# Reshaping a nanobody against a plasmid stabilization protein

The surface covered by this nanobody was mostly helical, with a neighboring strand, and mixed aromatic and aliphatic side chains with polar and acidic ones. It belonged to the target, a plasmid stabilization protein from unclassified Elusimicrobiota, or possibly one domain of it.

Target sequence: MRIRYLTSFTRTFEYLSQQEQTKTADTISELVNFLDKKTHPSKGLGVKKLRKNLYEVRVNIKTRILFKILPDLIAFVIIGSHDEIKRYLNNL

Starting nanobody sequence: QVQLVESGGGLVRTGGSLRLSCAASGSKTRILLAKWYRQAPGLQREWIATILYPVVPFYASSVEGRFTGSRENEETVYLYLNNLEPEDTAVYYCEVFRDGSGNKYWGQGTQVTVSS

This is the structural model for those sequences.
């Protein structure tokens, strides 16, 4: 399974605090292990489907990652709050 | 407690290649997130690569296509520098985070010198 980080993701990632970056990295690690190996996450990974091929995963109470699952590819799209992700989706 | 060691620098001619490494010395260190930076004399430190699990890094535009980051295991990351130019001369640093706490670790850097 291939992974791609879109420019919108890297831009939002780089503006996160160091602590939030490490929490985001930890969340991505668990998500990819779950999707690639189908292992059960020990932490109760908070994944929700938003529409076809489009999902979010929770990093903490205020921060989420929007990602796509496509054939043989996971594309990370943006990091943001609930409202920021909602605005992104409304402008698709 | 944790000591990171960057290594693999040296003197190389234009067009040459080097492999930098960043590894824990002493205590074991799981690398959750690694970032490579470089600092040339008289300039500010420049971000050049981020190695985010899984092992698909992303890069600054100035080095994209020439530098490749990778992870050997949970304790060691590499940066392959290809098609080196004199402008790549700098001290290269690895910044490492072990967990979600945000605590970071640095080494002393490794010097890369590219001669024309």
């Amino acid at each position: 399974m291939r992974i791609r980080y879109l420019t919108s993701f890297t831009r939002t990632f780089e503006y996160l605090s160091q602590q939030e970056q490490t929490k985001t990295a930890d969340t991505i690690s668990e998500l990819v292990n779950f999707l690639d190996k189908k292992t059960h996450p020990s932490k109760g990974l908070g994944v929700k489907k938003l529409r076809k091929n489009l999902y979010e995963v929770r990093v903490n109470i205020k921060t989420r990652i929007l990602f796509k699952i496509l054939p043989d590819l996971i594309a990370f799209v943006i990091i943001g709050s609930h409202d920021e992700i909602k605005r992104y989706l409304n402008n698709l | 407690q944790v000591q990171l060691v960057e290594s693999g620098g040296g003197l190389v001619r234009t067009g040459g290649s080097l492999r930098l490494s960043c590894a824990a010395s002493g205590s074991k260190t799981r690398i959750l997130l690694a970032k490579w930076y470089r600092q040339a004399p008289g300039l500010q430190r420049e971000w050049i690569a981020t190695i985010l699990y899984p092992v698909v890094p992303f890069y600054a535009s100035s080095v994209e296509g020439r530098f490749t980051g990778s992870r050997e295991n949970e304790e060691t990351v590499y940066l392959y520098l290809n098609n080196l130019e004199p402008e790549d001369t700098a001290v290269y640093y690895c910044e490492v985070f072990r967990d979600g706490s945000g605590n970071k670790y640095w080494g002393q850097g490794t010097q890369v010198t590219v001669s024309s």

All structures and binding effects were computed, not measured. Numbering runs sequentially along each chain and follows no antibody scheme.

At the start, the binder's CDR1 residues L32 and L33 lay against the helices, and its K35 hydrogen-bonded to target Q21. In CDR2, L52 and F58 shared target Y5 and F13, while CDR3 rested near target Q18 and T22. Each candidate carried swaps in the binder and was compared with its parent, the best design up to that point.

## CDR2 and CDR1 around target F13

L52→M + F58→Y was predicted to be unfavorable for binding. In the parent, L52 lay against target Y5, F13 and A25, and F58 against target Y5, T10 and F13. The candidate could not be placed reliably and was dropped. A more flexible chain or an added hydroxyl may have suited this aromatic patch less well, but neither was tested alone.

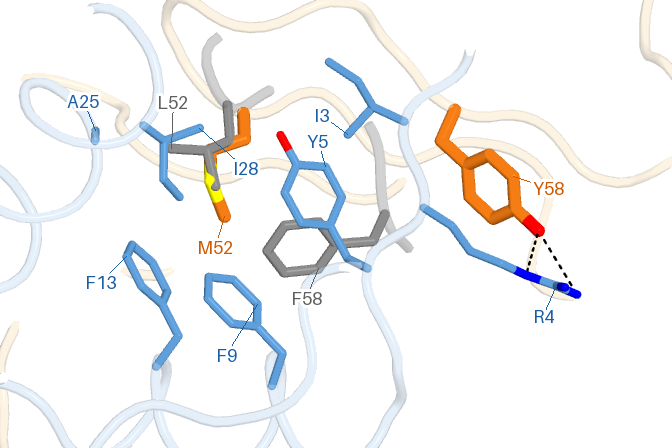
L52→M + F58→Y near target Y5, F9, F13 and A25, with old side chains in gray, new ones in orange and target residues in blue. Each close-up shows one of several predicted models, with close polar atoms joined by dashes; some don't hold up in repeat predictions, and the text doesn't count them.

When it came to P57→I, modelled binding got better. The proline had made no consistent contact, whereas isoleucine reached target T10 and F13, plausibly adding nonpolar burial. Binder Y53 also gained target I3, and F58 traded target Y5 for E14. Binder P54 left target V32, and G100 lost its backbone hydrogen bond to target T22. This candidate became the parent.

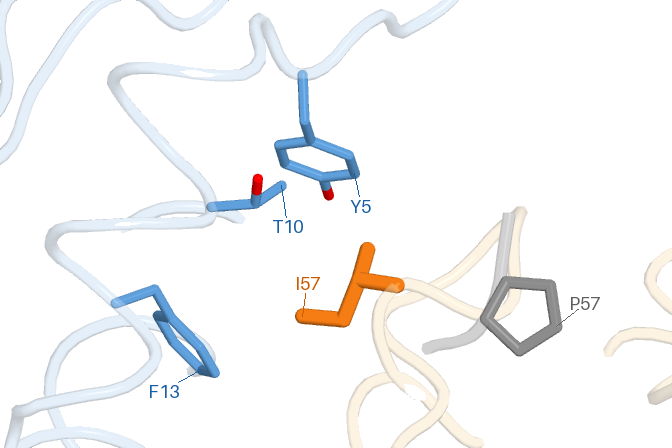
P57→I near target Y5, T10 and F13, with the old binder laid onto the new pose.

For L33→I + D99→S, the prediction was a probable impairment, and a large one. Binder L33 had nestled against target F13, Q21 and A25, while D99 in CDR3 only grazed target D26. No dependable complex emerged to show which swap was responsible, and the parent was kept.

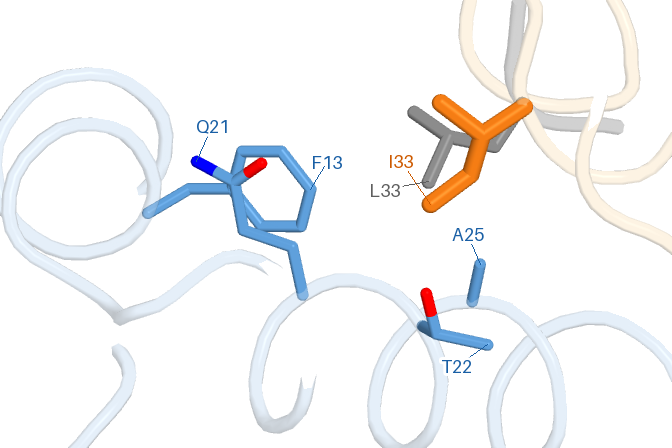
L33→I near target F13, Q21, T22 and A25.

The L33→A candidate's computed affinity declined sharply relative to the parent. Its position on the target was uncertain, but a methyl group probably could not fill the space leucine had occupied beside target F13, Q21 and A25. This single swap showed that L33 mattered in its own right, and the leucine stayed.

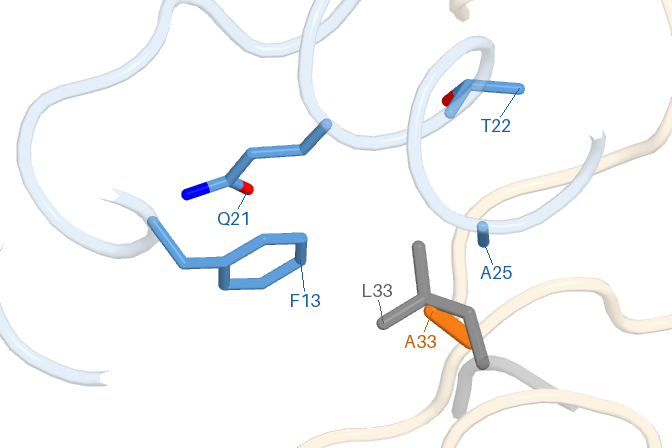
L33→A beside target F13, Q21, T22 and A25.

## The loops across the strand and helices

Introduced into the parent, P54→S + G102→D produced a large predicted gain in binding. In CDR2, P54 had rested on target I3, which serine merely brushed. In CDR3, G102 had skimmed target T22 and D26, and aspartate lightly met target Q19 instead.

More changed around them. Binder L52 and Y53 both gained target I28, and the backbone hydrogen bond to target Y5 passed from Y53 to L52. Binder L33 lost target F13, and K35 lost its bond to target Q21. Removing proline may have let CDR2 settle against the strand, although neither swap could be credited separately. Both were carried forward.

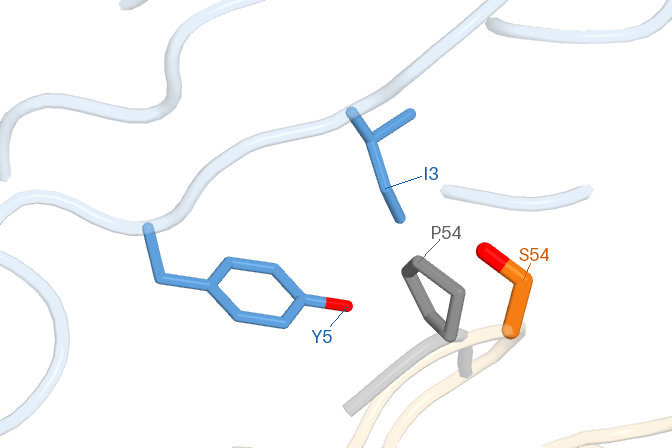
P54→S beside target I3 and Y5.

L32→F + V55→T, when placed in the parent, seemed strongly unfavorable to modelled binding. Binder L32 had sat against target A25, D26 and S29 on a helix, and V55 in CDR2 against target I3 and Y5 on the strand. The candidate gave no trustworthy arrangement and was set aside. The ring may have crowded the helix, or threonine's hydroxyl may have been costly to bury.

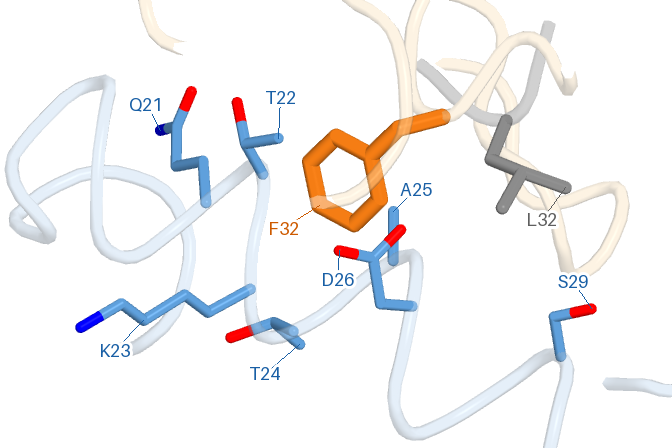
L32→F near target T22, A25, D26 and S29, with the candidate laid onto the parent's pose.

L32→I + F58→R was computed to be highly unfavorable for binding. Isoleucine kept target A25 and S29 but lost D26. Arginine formed a salt bridge with target E14, yet gave up the phenylalanine's contacts with target T10 and F13. The new charge pair apparently could not repay the packing lost across the two sites, and the parent stood.

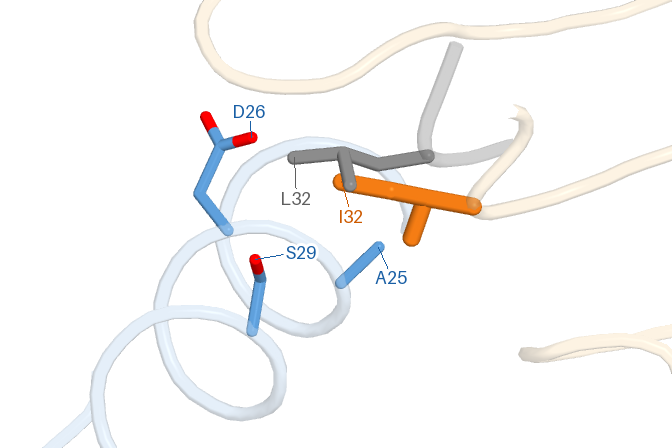
L32→I beside target A25, D26 and S29.

As for F97→Y, predicted binding stayed about where it was. Either ring at this CDR3 position leaned on target Q18, suggesting that the hydroxyl found room but no useful role. Elsewhere, binder L32 lost target S29 and binder L33 lost target Q21, with little net effect. F97 was retained.

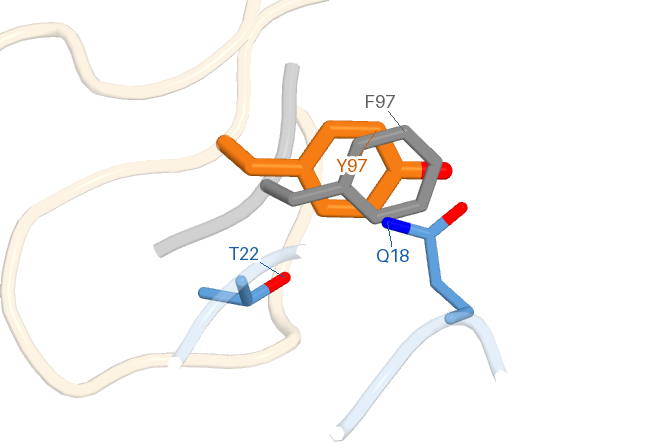
F97→Y near target Q18 and T22.

The forecast for Y53→I + G100→F was probable impairment, by a wide margin. Binder Y53 had spanned strand and helix, touching target I3, I28, S29 and V32, while G100 in CDR3 hardly reached target T22 and D26. The candidate lacked a reliable binding mode and was discarded. Losing the broad ring could have been responsible, as could putting bulk where a flexible glycine had been.

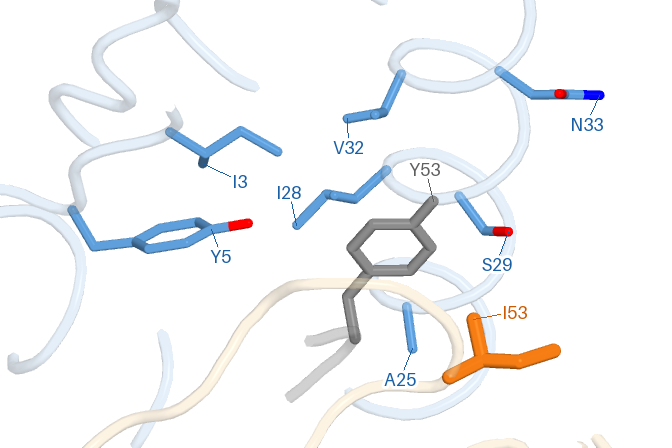
Y53→I among target I3, I28, S29 and V32.

In silico, the V55→S candidate's affinity fell far below the parent's. Valine had covered target I3 and Y5, and with serine no convincing complex formed. The strand seemed to need a nonpolar partner here, a reading that also fitted the earlier candidate carrying threonine. V55 remained.

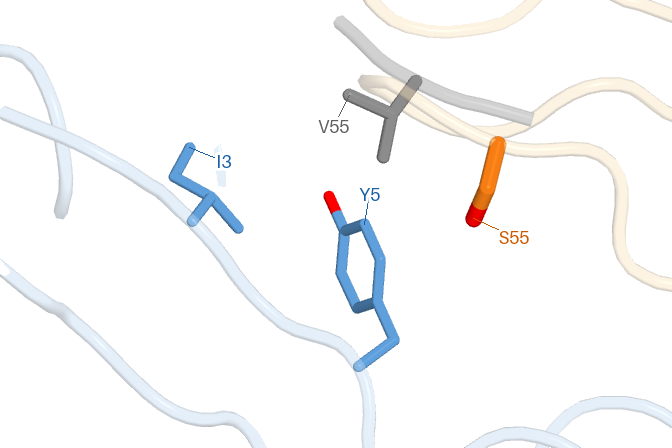
V55→S beside target I3 and Y5.

## The helical face around target A25 and D26

Added to the parent, L32→H + R98→Q produced a large loss in predicted binding. Binder L32 had fitted against target A25, D26 and S29, whereas R98 in CDR3 made only glancing contact with target T22. The candidate's placement was unresolved, and it was not kept. A polar ring in leucine's place was a plausible cause, though the arginine could have mattered indirectly.

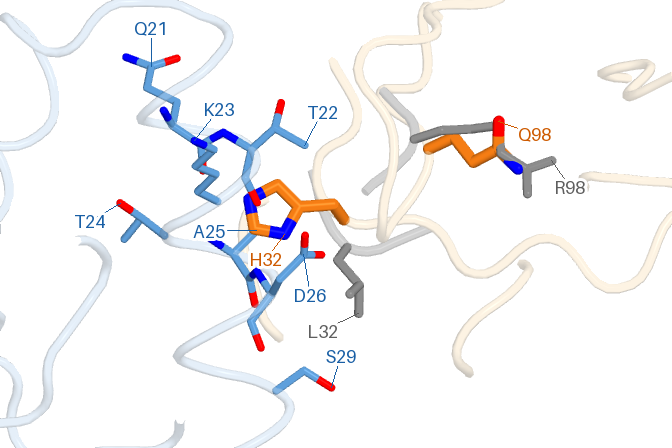
L32→H + R98→Q near target T22, A25, D26 and S29, with the candidate laid onto the parent's pose.

It seemed from the modelling that L33→H + F58→H was very unfavorable to binding. In the parent, L33 touched target Q21, and F58 covered target T10, F13 and E14. Histidine made both positions more polar, which may have weakened their packing, but there was no dependable structure to confirm this. Neither swap was adopted.

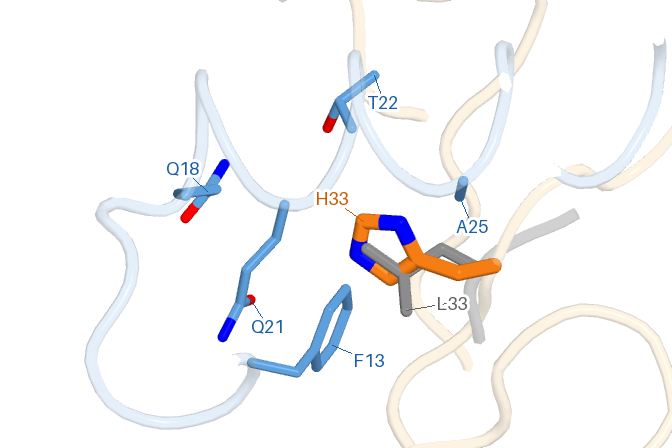
L33→H near target F13, Q18, Q21 and A25.

L32→V was predicted to be markedly unfavorable for binding. The shorter side chain held on to target A25 but no longer reached target D26 or S29. Binder K35 regained its hydrogen bond to target Q21, while Y53 lost target I28 and I57 lost target F9. Leucine's length and shape therefore appeared to help seat CDR2 as well, consistent with every earlier replacement at this position. The parent was unchanged.

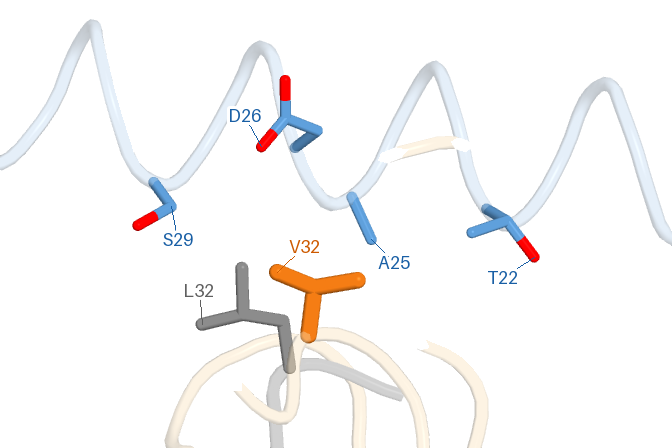
L32→V beside target T22, A25, D26 and S29.

With R30→N + D99→S, computed binding got better. In CDR1, R30 had formed a salt bridge with target D26, whereas asparagine only brushed target S29. In CDR3, D99 had pressed its negative charge close to the same target aspartate, and serine replaced that contact with a hydrogen bond.

Relief of repulsion may have outweighed the lost salt bridge, though the swaps were not separated. The result also pointed to L33→I as the likelier problem in the earlier pairing with D99→S. This candidate became the parent.

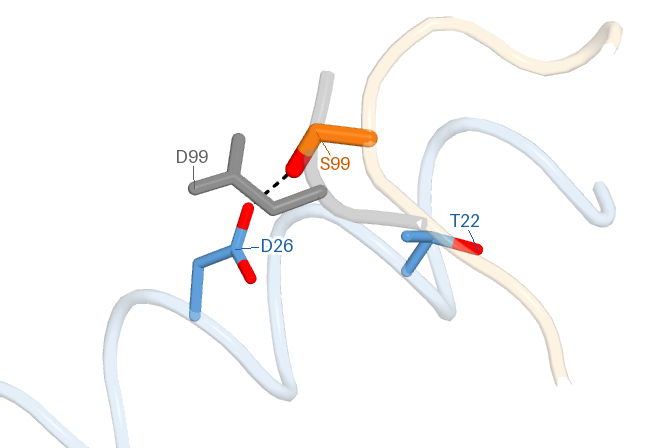
D99→S near target T22 and D26.

L32→N + L52→S came out of the prediction as a probable severe impairment. Binder L32 had covered target A25, D26 and S29. Binder L52 had been lodged among target Y5, F9, F13, A25 and I28, with a backbone hydrogen bond to that tyrosine. No credible complex remained, presumably because small polar side chains could not replace so much hydrophobic contact. Both leucines were kept.

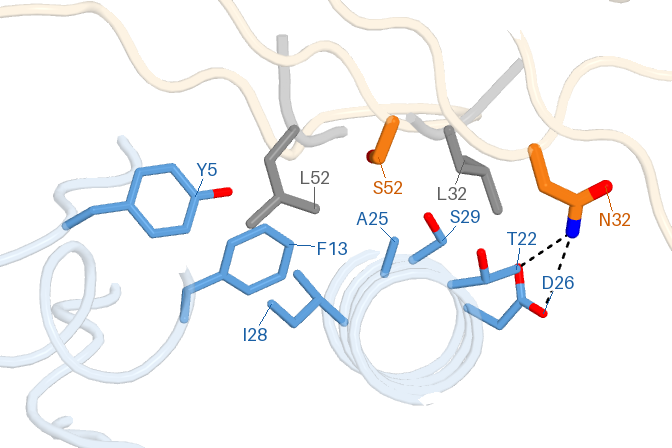
L32→N + L52→S among target Y5, F13, A25, D26, I28 and S29.

The S99→M candidate's modelled affinity dropped steeply relative to the parent. Methionine could not supply serine's hydrogen bond to target D26, and its length may have crowded the site, although the candidate could not be positioned with confidence. The serine stayed.

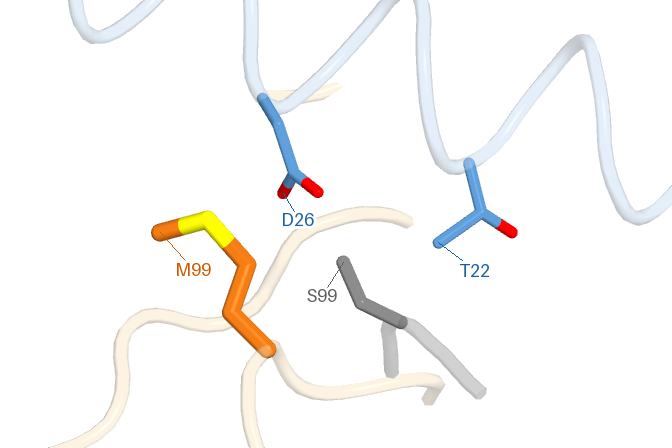
S99→M near target T22 and D26, with the candidate laid onto the parent's pose.

## The whole interface

The best design carried R30→N + P54→S + P57→I + D99→S + G102→D. It was predicted to bind far better than the starting nanobody, and its interface was modelled with confidence.

Final nanobody sequence: QVQLVESGGGLVRTGGSLRLSCAASGSKTNILLAKWYRQAPGLQREWIATILYSVVIFYASSVEGRFTGSRENEETVYLYLNNLEPEDTAVYYCEVFRSGSDNKYWGQGTQVTVSS

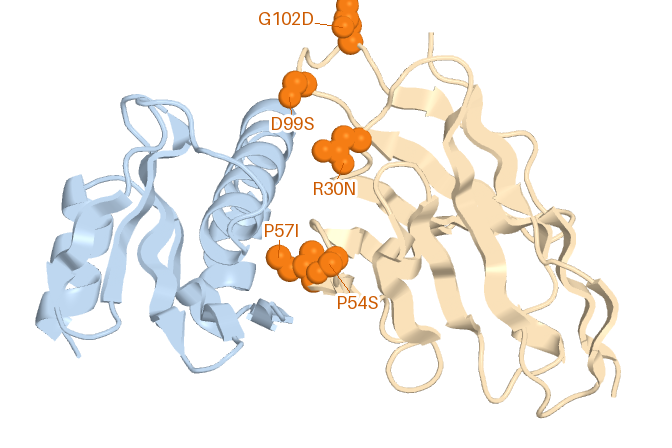
The final complex, with the target in pale blue, the binder in pale orange and the side chains that differ from the start as orange spheres.

The predictions favored a binder with a broad hydrophobic face on CDR2. Its L52 sat among target Y5, F9, F13, A25 and I28, its Y53 bridged strand and helix, and its V55 covered target I3 and Y5. An aliphatic I57 and an aromatic F58 extended that face over target T10 and F13. In CDR1, the predictions preferred leucine at both 32 and 33.

Toward the edge, they favored a small hydrogen-bonding residue at binder position 99, facing target D26, and accepted either phenylalanine or tyrosine at 97. Binder S54 and D102 were supported only as a pair, and N30 only alongside S99.

The clearest things to avoid were shortening binder L32 or L33, making V55 small and polar, and putting a long nonpolar chain at 99. Paired swaps also argued, less directly, against making L52 polar, removing the Y53 ring, or trading the packing of F58 for a salt bridge.